The target was a DUF1273 domain-containing protein from Bacillota. Its site combined helical surface with an adjoining loop, presenting hydrophobic side chains among charged ones.

Target sequence: MNNMTGGLHVKRKLIREKTVCFTGHRSEKLPKGEALEHLRIRLSEEIEKAIKDGYNTFIFGGAYGWDLMAAVEVVKKKTVIDFDNPRYIRLIAVIPYEEQAVRYSIADHELYYEIMPKCDEVITLNTHYNIRCYAQRNQYMVEHSSRIICYWNRQARSGTAQTVRMADKESLEIINLYE

Starting sequence of the 71-residue minibinder: MLEVEIEDFRYGGRPWMRVRVASAETGEYAQTLTVRSDPERRRLREEFLERFEQTRTRALIREFIDELQRA

The two are predicted to dock like this:
């Protein structure tokens, strides 16, 4: 029995006001070298700020680039043990279809499969690709969140732009780390 | 009162071990660590389970979590 998806305890309901999602560009549009490292640190700081603001659930979409980088930073927060100030941090993957990572680079494919077992839940929306699966995934994340941490270059035509527009329509707090 | 739940599972063709520390009172998971399940980590698990069954302390849990992360 695979307990990764449900565990032995009753699944906790997602509380929108305590849930953060991520959206952002794939690796090709992320900075490189030192600039990427500075961005990662800023992302880690925004995740920490959200935790201190009372957020405890983080949702990502499994895309290479921003999504996987954000998931790695959340995993780092999950491994901190403080019995006097415990933090109930959940990481949830919402995946548009089962074969999402099949065409990723070798490195991104390995990172994807390294991260997924570390999630508290993996929600796979479709068995196979369909024309709506990415929009469905993005809408799911926005509907269950009240804050979005993104990396969007403000160009109007992209999946990131679509998700940010969804977030704005649902009145999420939008934190864009693109400068 | 703390409870420790340890789960073995396979994902991506590889064995994994997940350790959850929970409050017995609320059932909420306070901390979760998931690592590859290699022989050294399995040995650490067996040593922890023997000691924890005798004495259920925060110190043993922390020691176990730290050892898993270093392994």

One part of the site ran from target Lys78 to Tyr88, including Ile81 and Phe83 in the loop, and was met mainly by the binder's third strand and second helix. The other, a helical patch around target Tyr113, Glu114 and Pro117, faced the binder's strands.

All structures and outcomes reported here were computed, so they are plausible predictions that no measurement has confirmed. In each trial, a script made replacements in the best design so far, called the incumbent. Replacements always refer to binder residues.

## Trial 1: Gln31Arg and Gln69Asn

Gln31, on the third strand, lay against target Val80 and Ile81, while Gln69, on the second helix, grazed target Thr79. Predicted affinity fell, and the starting design remained the incumbent. Arg31 hydrogen-bonded to the backbone of target Val80 and Arg87, but its charge came close to that of Arg87, and repulsion may have outweighed those bonds. Asn69 made no lasting contact.

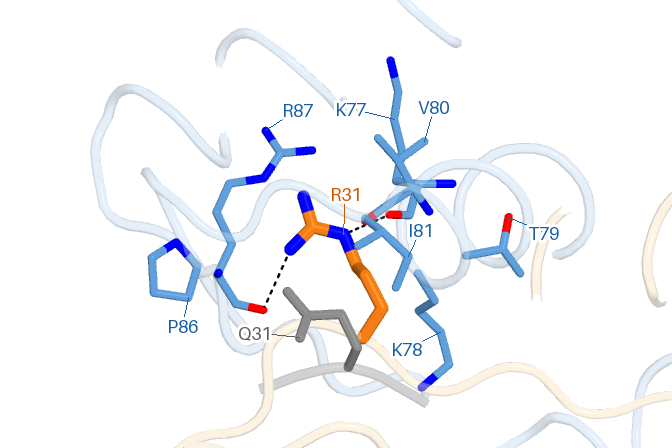
Gln31Arg, with the old side chain in gray, the new in orange, and target residues including Val80, Ile81 and Arg87 in blue. In every panel, a dashed line is a polar contact in that particular model; the discussion ignores those that don't recur across predictions.

## Trial 2: Leu33Asn and Ile65Leu

Leu33, on the third strand, rested on target Thr79, and Ile65, on the second helix, on target Ile81. Predicted affinity fell sharply. The binder could no longer be placed reliably, leaving its new contacts unknown. A polar asparagine may have suited the packing poorly, although the altered branching at position 65 could also have mattered.

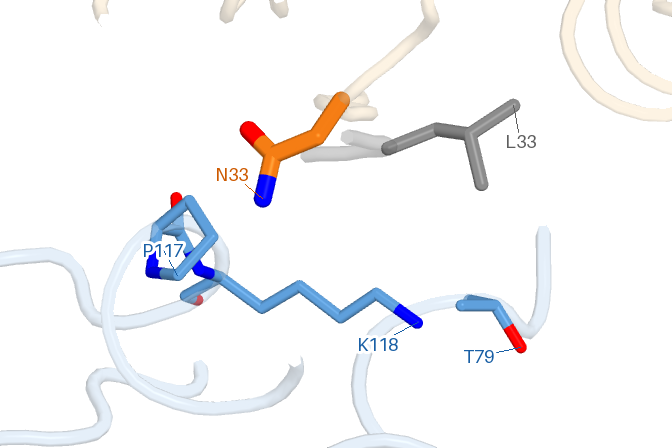
Leu33Asn, overlaid on the incumbent's pose, with target Thr79, Pro117 and Lys118.

## Trial 3: Glu5Val, Tyr11Asp and Arg20Asn

On the first strand, Tyr11 covered target Tyr113, Met116 and Pro117, and Glu5 brushed target Leu8 and His9. Arg20, on the second, just reached target Asp120. Predicted affinity hardly changed, and the incumbent stayed. Asp11 kept only Pro117, and neither Val5 nor Asn20 engaged the target steadily. The binder shifted, bringing its Thr34 onto Pro117, which may have offset the lost packing.

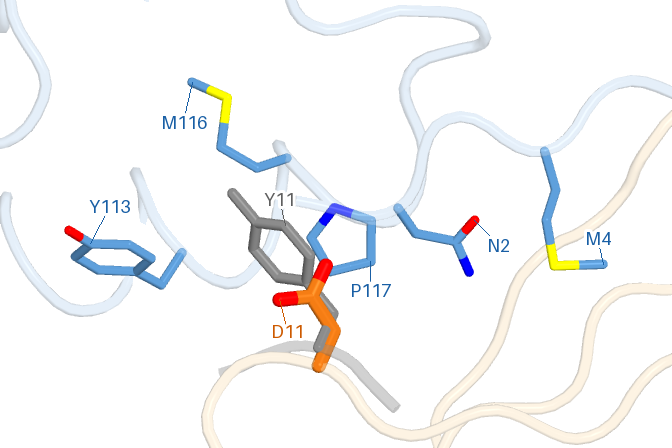
Tyr11Asp beside target Tyr113, Met116 and Pro117.

## Trial 4: Arg14Val and Thr34Ile

Arg14, on the second strand, lightly touched target Glu114, and Thr34, on the third, lay against target Lys118. A large fall in predicted affinity followed. Both replacements traded polar groups for hydrocarbon near charged target residues, a possible cost, but no dependable arrangement emerged to test that explanation.

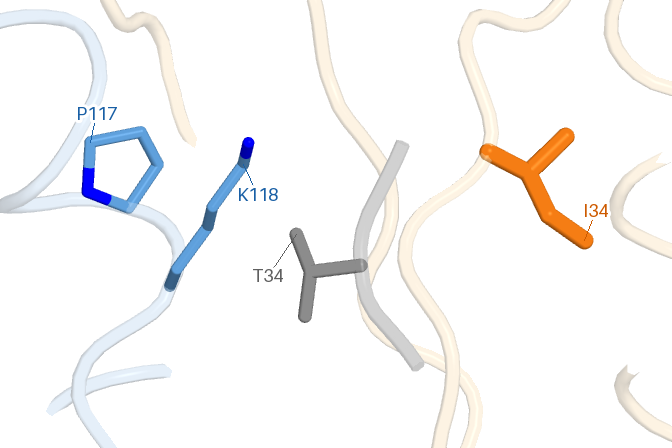
Thr34Ile, superimposed on the incumbent's pose, with target Pro117 and Lys118.

## Trial 5: Ala30Ile and Ile65Val

Ala30, on the third strand, scarcely reached target Pro86, Arg87 and Tyr88, while helical Ile65 contacted target Ile81. Predicted affinity rose, and this variant became the incumbent. Ile30 settled against Pro86, Val65 retained Ile81, and binder Gln31 gained a hydrogen bond to the backbone of target Lys78. Isoleucine plausibly filled space beside the nonpolar proline ring, though its contribution was not isolated.

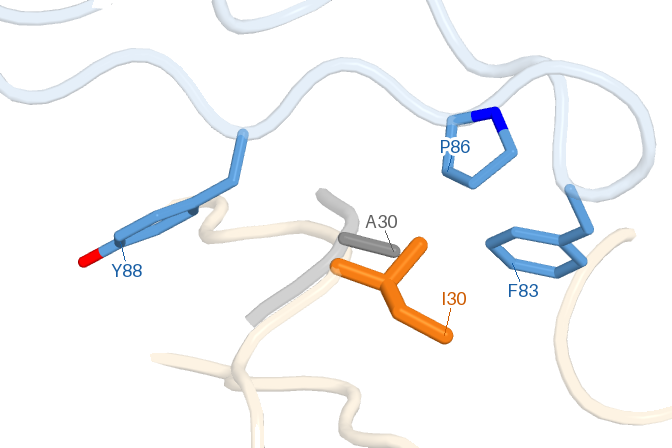
Ala30Ile with target Phe83, Pro86 and Tyr88.

## Trial 6: Glu5Asp and Arg45Lys

Glu5 skimmed target Leu8, whereas Arg45, on the first helix, had no regular target partner. Predicted affinity held level, and neither replacement was kept. Both preserved charge and made no steady contact, which probably explained the small effect. New contacts from binder Trp16 to target Lys118 and from binder Gln31 to the backbone of target Val80 brought no evident benefit.

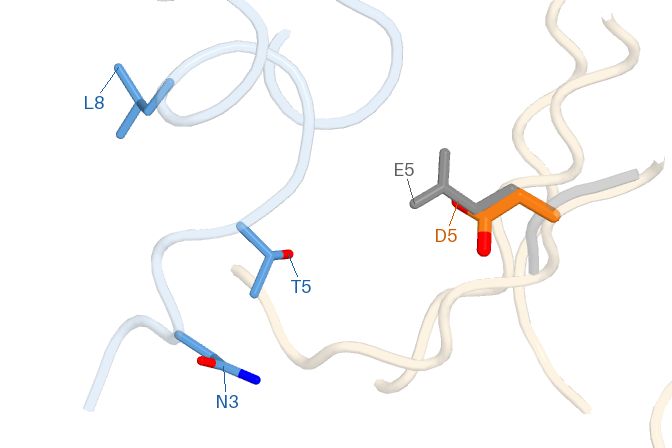
Glu5Asp with target Asn3, Thr5 and Leu8.

## Trial 7: Arg14Asn, Gly27Leu and Ile61Arg

In the incumbent, Arg14 formed a salt bridge with target Glu110, loop residue Gly27 grazed target Leu8, and Ile61, on the second helix, pressed against target Phe83. Predicted affinity fell steeply. Leu27 gained packing with target His9 and a backbone hydrogen bond with target Val10, but Asn14 lost the bridge. Arg61 still met Phe83, while binder Leu2 no longer did. The lost bridge, or charge in place of hydrophobic packing at position 61, could have been responsible.

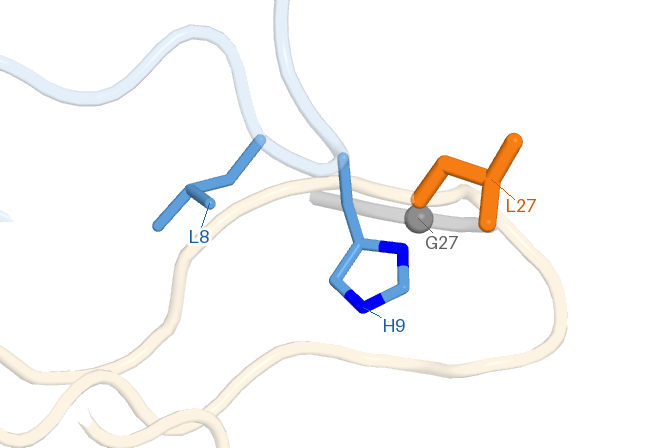
Gly27Leu beside target Leu8 and His9.

## Trial 8: Arg45Lys and Arg58Ala

Arg58, on the second helix, lay against target Phe83 and formed a salt bridge with target Asp84; Arg45 was outside the interface. Predicted affinity was essentially unchanged, so the incumbent stood. Ala58 lost the bridge and most of the packing, suggesting that both were dispensable, although a new hydrogen bond from binder Gln69 to the backbone of target Thr79 may have compensated.

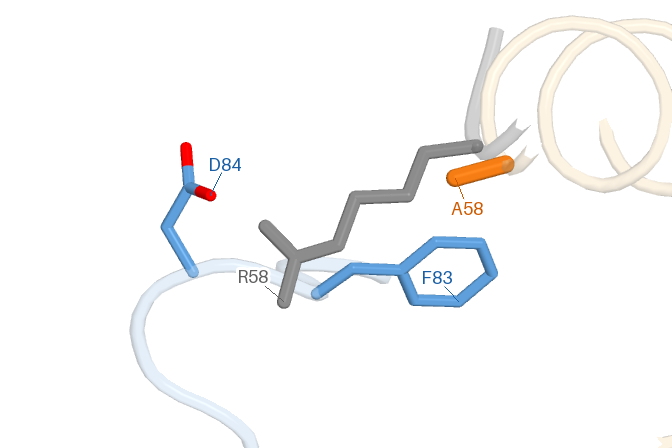
Arg58Ala with target Phe83 and Asp84.

## Trial 9: Ile30Tyr and Gln69Arg

Ile30 sat against target Pro86, and Gln69 made glancing contact with target Thr79 and Ile81. With these replacements, predicted affinity fell. Tyr30 reached target Phe83 as well as Pro86, and Arg69 lay along Thr79 and hydrogen-bonded to its backbone. These added contacts did not explain the decline.

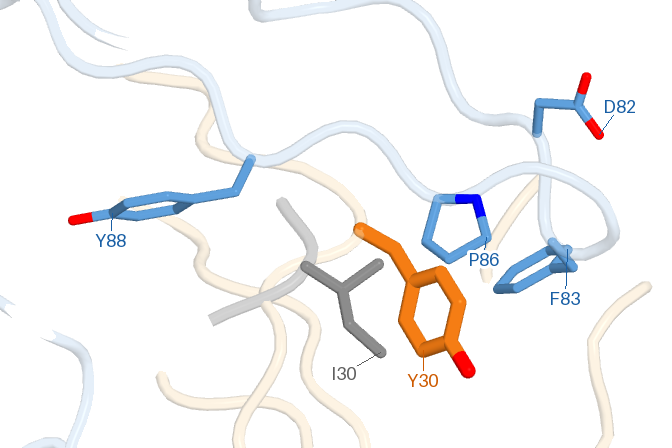
Ile30Tyr among target Asp82, Phe83, Pro86 and Tyr88.

## Trial 10: Tyr11Leu and Gln69Met

Tyr11 spanned target Tyr113, Met116 and Pro117, while Gln69 lay at the fringe of target Thr79 and Ile81. The result was a fall in predicted affinity. Met69 contacted Thr79, and Leu11 retained Met116 and Pro117 but lost Tyr113. Losing aromatic packing may have contributed, but could not be the whole explanation, since the Asp11 variant had tolerated that loss in a shifted pose.

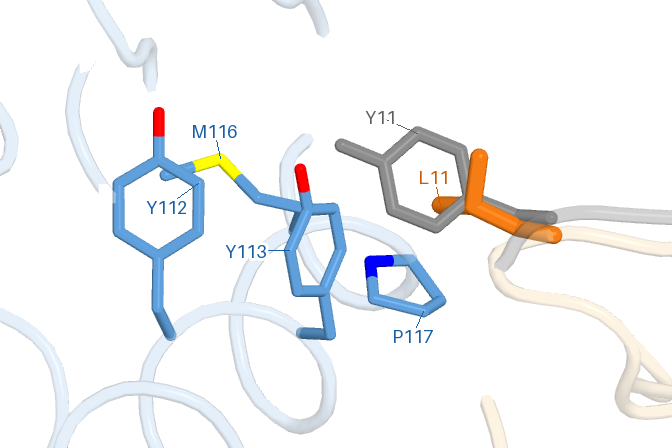
Tyr11Leu with target Tyr113, Met116 and Pro117.

## Trial 11: Ile30Tyr and Arg58His

Both original residues faced the target loop, Ile30 at Pro86 and Arg58 at Phe83 and Asp84. Predicted affinity fell. The binder moved, with Tyr30 touching Phe83 and Pro86, and His58 keeping Phe83 without the salt bridge. Because losing that bridge had been tolerated and both Tyr30 variants fared worse, tyrosine was the likelier cause, perhaps through its bulk.

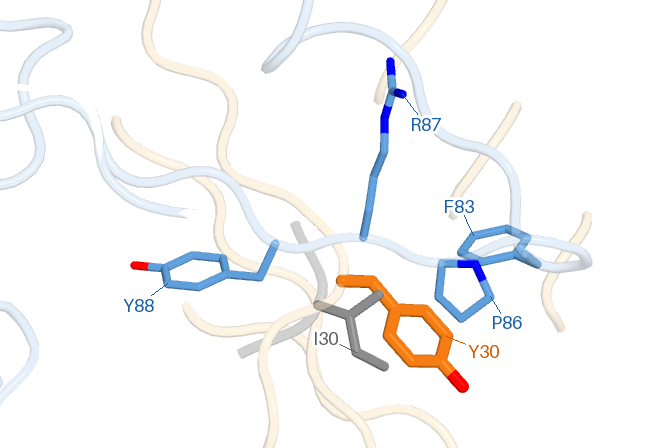
Ile30Tyr with target Phe83, Pro86, Arg87 and Tyr88.

## Trial 12: Glu3Lys and Leu49Ala

Glu3, on the first strand, only brushed target Leu8, and Leu49, on the first helix, had no consistent target contact. Predicted affinity fell far below that of the incumbent, and no trustworthy binding arrangement was found. The earlier contacts offered no explanation. Shortening the leucine or reversing the charge might have disturbed the binder's own fold.

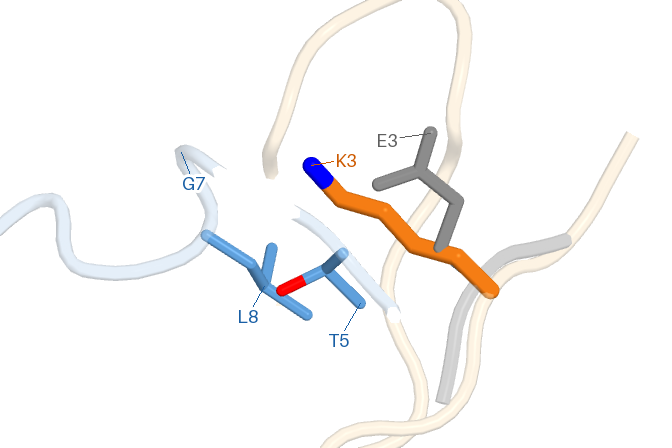
Glu3Lys, overlaid on the incumbent's pose, with target Thr5, Gly7 and Leu8.

## Trial 13: Arg18Pro and Arg58Phe

Arg18, on the second strand, hydrogen-bonded to the backbone of target Pro117, while Arg58 engaged target Phe83 and Asp84. Predicted affinity fell for this pair. Pro18 lost the hydrogen bond, and Phe58 retained only Phe83. The binder repositioned, its Thr32 reaching target Lys78 and Tyr88 as its Leu2 left Phe83. Proline cannot donate a hydrogen bond and often distorts strands, which made it a plausible cause.

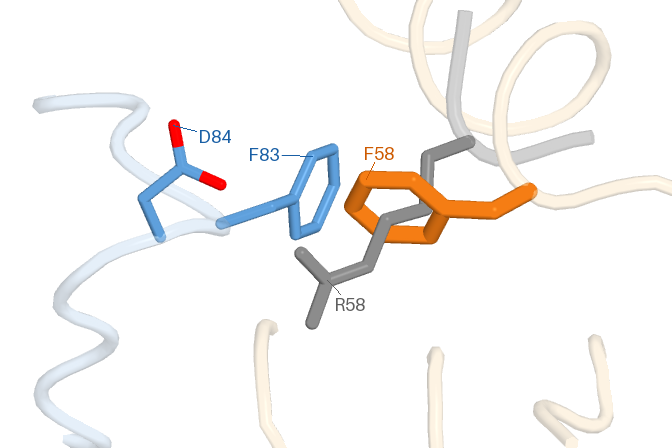
Arg58Phe beside target Phe83 and Asp84.

## Trial 14: Leu2Glu and Tyr29Pro

Leu2, on the first strand, touched target Phe83. Loop residue Tyr29 lay against target Leu8 and Tyr88 and hydrogen-bonded to the Leu8 backbone. Predicted affinity rose, and both replacements passed into the incumbent. Glu2 still contacted Phe83, and Pro29 kept only Tyr88. Elsewhere, binder Arg20, Ile30 and Leu33 gained packing with target Leu8, Phe83 and Thr79, respectively. Proline may have stiffened the loop and helped seat the following strand, though Glu2 could have shared the credit.

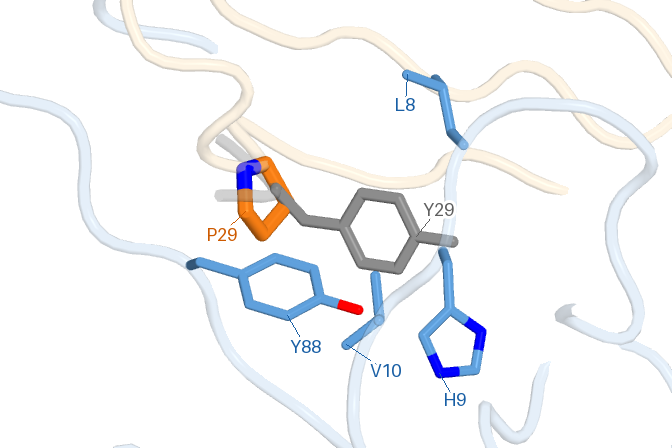
Tyr29Pro with target Leu8, His9, Val10 and Tyr88.

## Trial 15: Leu33Val and Gln69Leu

Leu33 and Gln69 both lay against target Thr79, to which Gln69 now also hydrogen-bonded. A rise in predicted affinity made this variant the incumbent. Leu69 kept the packing without the bond, while Val33 only grazed target Lys78 and Ile81. The binder shifted, and its Glu5, Arg20 and Ala22 left target Leu8. Leucine may have suited the threonine's methyl group, and valine the strand conformation, but their effects were not separated.

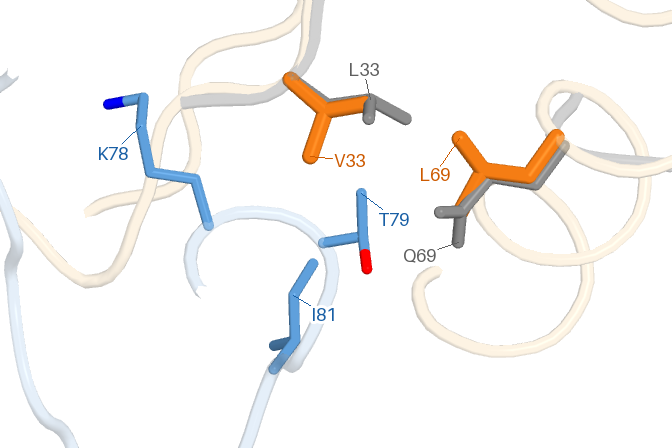
Gln69Leu and Leu33Val around target Lys78, Thr79 and Ile81.

## Trial 16: Gly12Arg, Gln31Ala and Arg51Ala

Loop residue Gly12 just reached target Tyr113, and Gln31 hydrogen-bonded to target Lys78 and the backbone of target Arg87. Arg51, on the first helix, lacked a steady target partner. Predicted affinity rose, and all three replacements were carried forward. Arg12 lay against Tyr113, Ala31 met target Thr79, and Ala51 remained outside the interface. As the pose adjusted, binder Thr32 formed a backbone-to-backbone hydrogen bond with Lys78, and binder Ile30 and Trp16 reached target Ile81 and Lys118, respectively. A smaller residue at position 31 may have let the strand approach more closely, although no replacement was tested alone.

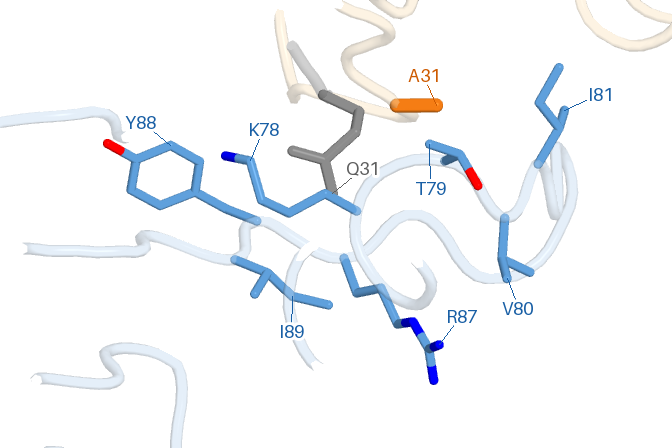
Gln31Ala with target Lys78, Thr79, Ile81 and Arg87.

## Trial 17: Tyr11Met and Arg58Tyr

Tyr11 still covered target Tyr113, Met116 and Pro117, and Arg58 still met target Phe83 and Asp84. Predicted affinity fell. Met11 lost Tyr113, Tyr58 lost the salt bridge, and binder Trp16 left target Lys118, although binder Val21 and Thr34 gained packing. Either replacement might have been at fault, since variants with an aliphatic residue at 11 or a ring at 58 had also fared worse before.

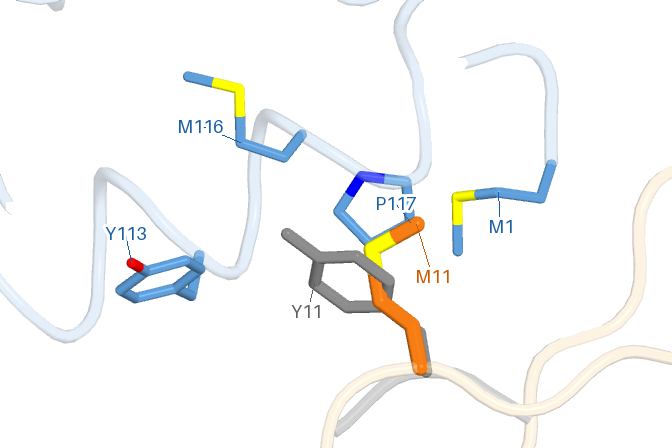
Tyr11Met beside target Tyr113, Met116 and Pro117.

## Trial 18: Tyr11Phe and Pro29Arg

Tyr11 occupied the same helical patch, and Pro29 rested on target Tyr88. Predicted affinity stayed about the same, and the incumbent was retained. Phe11 preserved the contacts with target Tyr113, Met116 and Pro117, suggesting that the hydroxyl mattered little. Arg29 kept Tyr88 and added a backbone hydrogen bond with target Arg87 and a salt bridge with target Asp120, gains perhaps cancelled by repulsion from target Lys78.

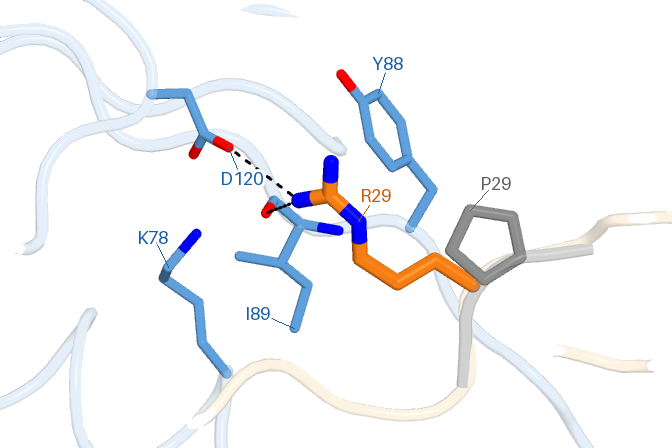
Pro29Arg with target Lys78, Tyr88 and Asp120.

## The resulting design and the target's preferences

The best design came from trial 16, and its predicted affinity was far above that of the start. It carried Leu2Glu, Gly12Arg, Tyr29Pro, Ala30Ile, Gln31Ala, Leu33Val, Arg51Ala, Ile65Val and Gln69Leu, and its interface was modelled with confidence.

Final sequence: MEEVEIEDFRYRGRPWMRVRVASAETGEPIATVTVRSDPERRRLREEFLEAFEQTRTRALIREFVDELLRA

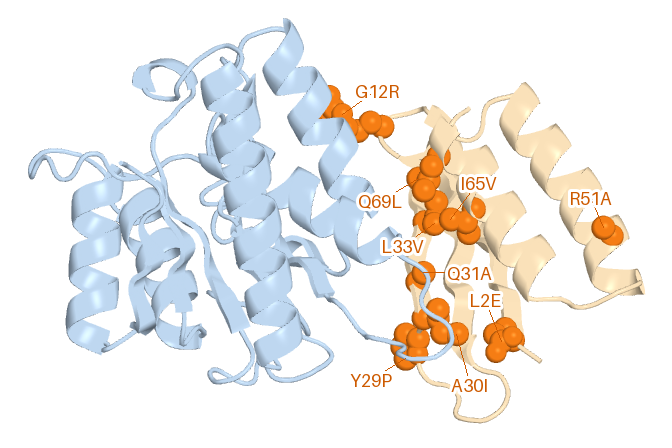
The whole final complex, with the target in pale blue, the binder in pale orange, and side chains that differ from the start as orange spheres.

Along the target's Lys78 to Tyr88 stretch, the predictions favored compact, largely nonpolar packing, although every preference was inferred from combined replacements. Binder Ile30 met target Ile81, Phe83 and Pro86, supported by binder Ile61 and Arg62 at Phe83 and Val65 at Ile81. Binder Ala31, Val33 and Leu69 surrounded target Thr79, binder Pro29 covered target Tyr88, and the backbone of binder Thr32 paired with that of target Lys78.

At the helical patch, the favored design set its aromatic Phe9, Tyr11 and Trp16 around target Pro117, with phenylalanine apparently acceptable at 11. Binder arginines completed this side: Arg12 against target Tyr113, Arg18 at the Pro117 backbone, and Arg36 paired with target Glu114. The salt bridge from binder Arg58 appeared optional.

The predictions disfavored binder variants with tyrosine at 30, arginine at 31 or 61, asparagine at 33, proline at 18, leucine or methionine at 11, or an aromatic ring at 58. Large losses also accompanied changes to binder Glu3, Arg14, Thr34 and Leu49. Overall, they favored side chains sized to fit the target loop closely, whereas extra hydrogen bonds and salt bridges did not reliably raise predicted affinity.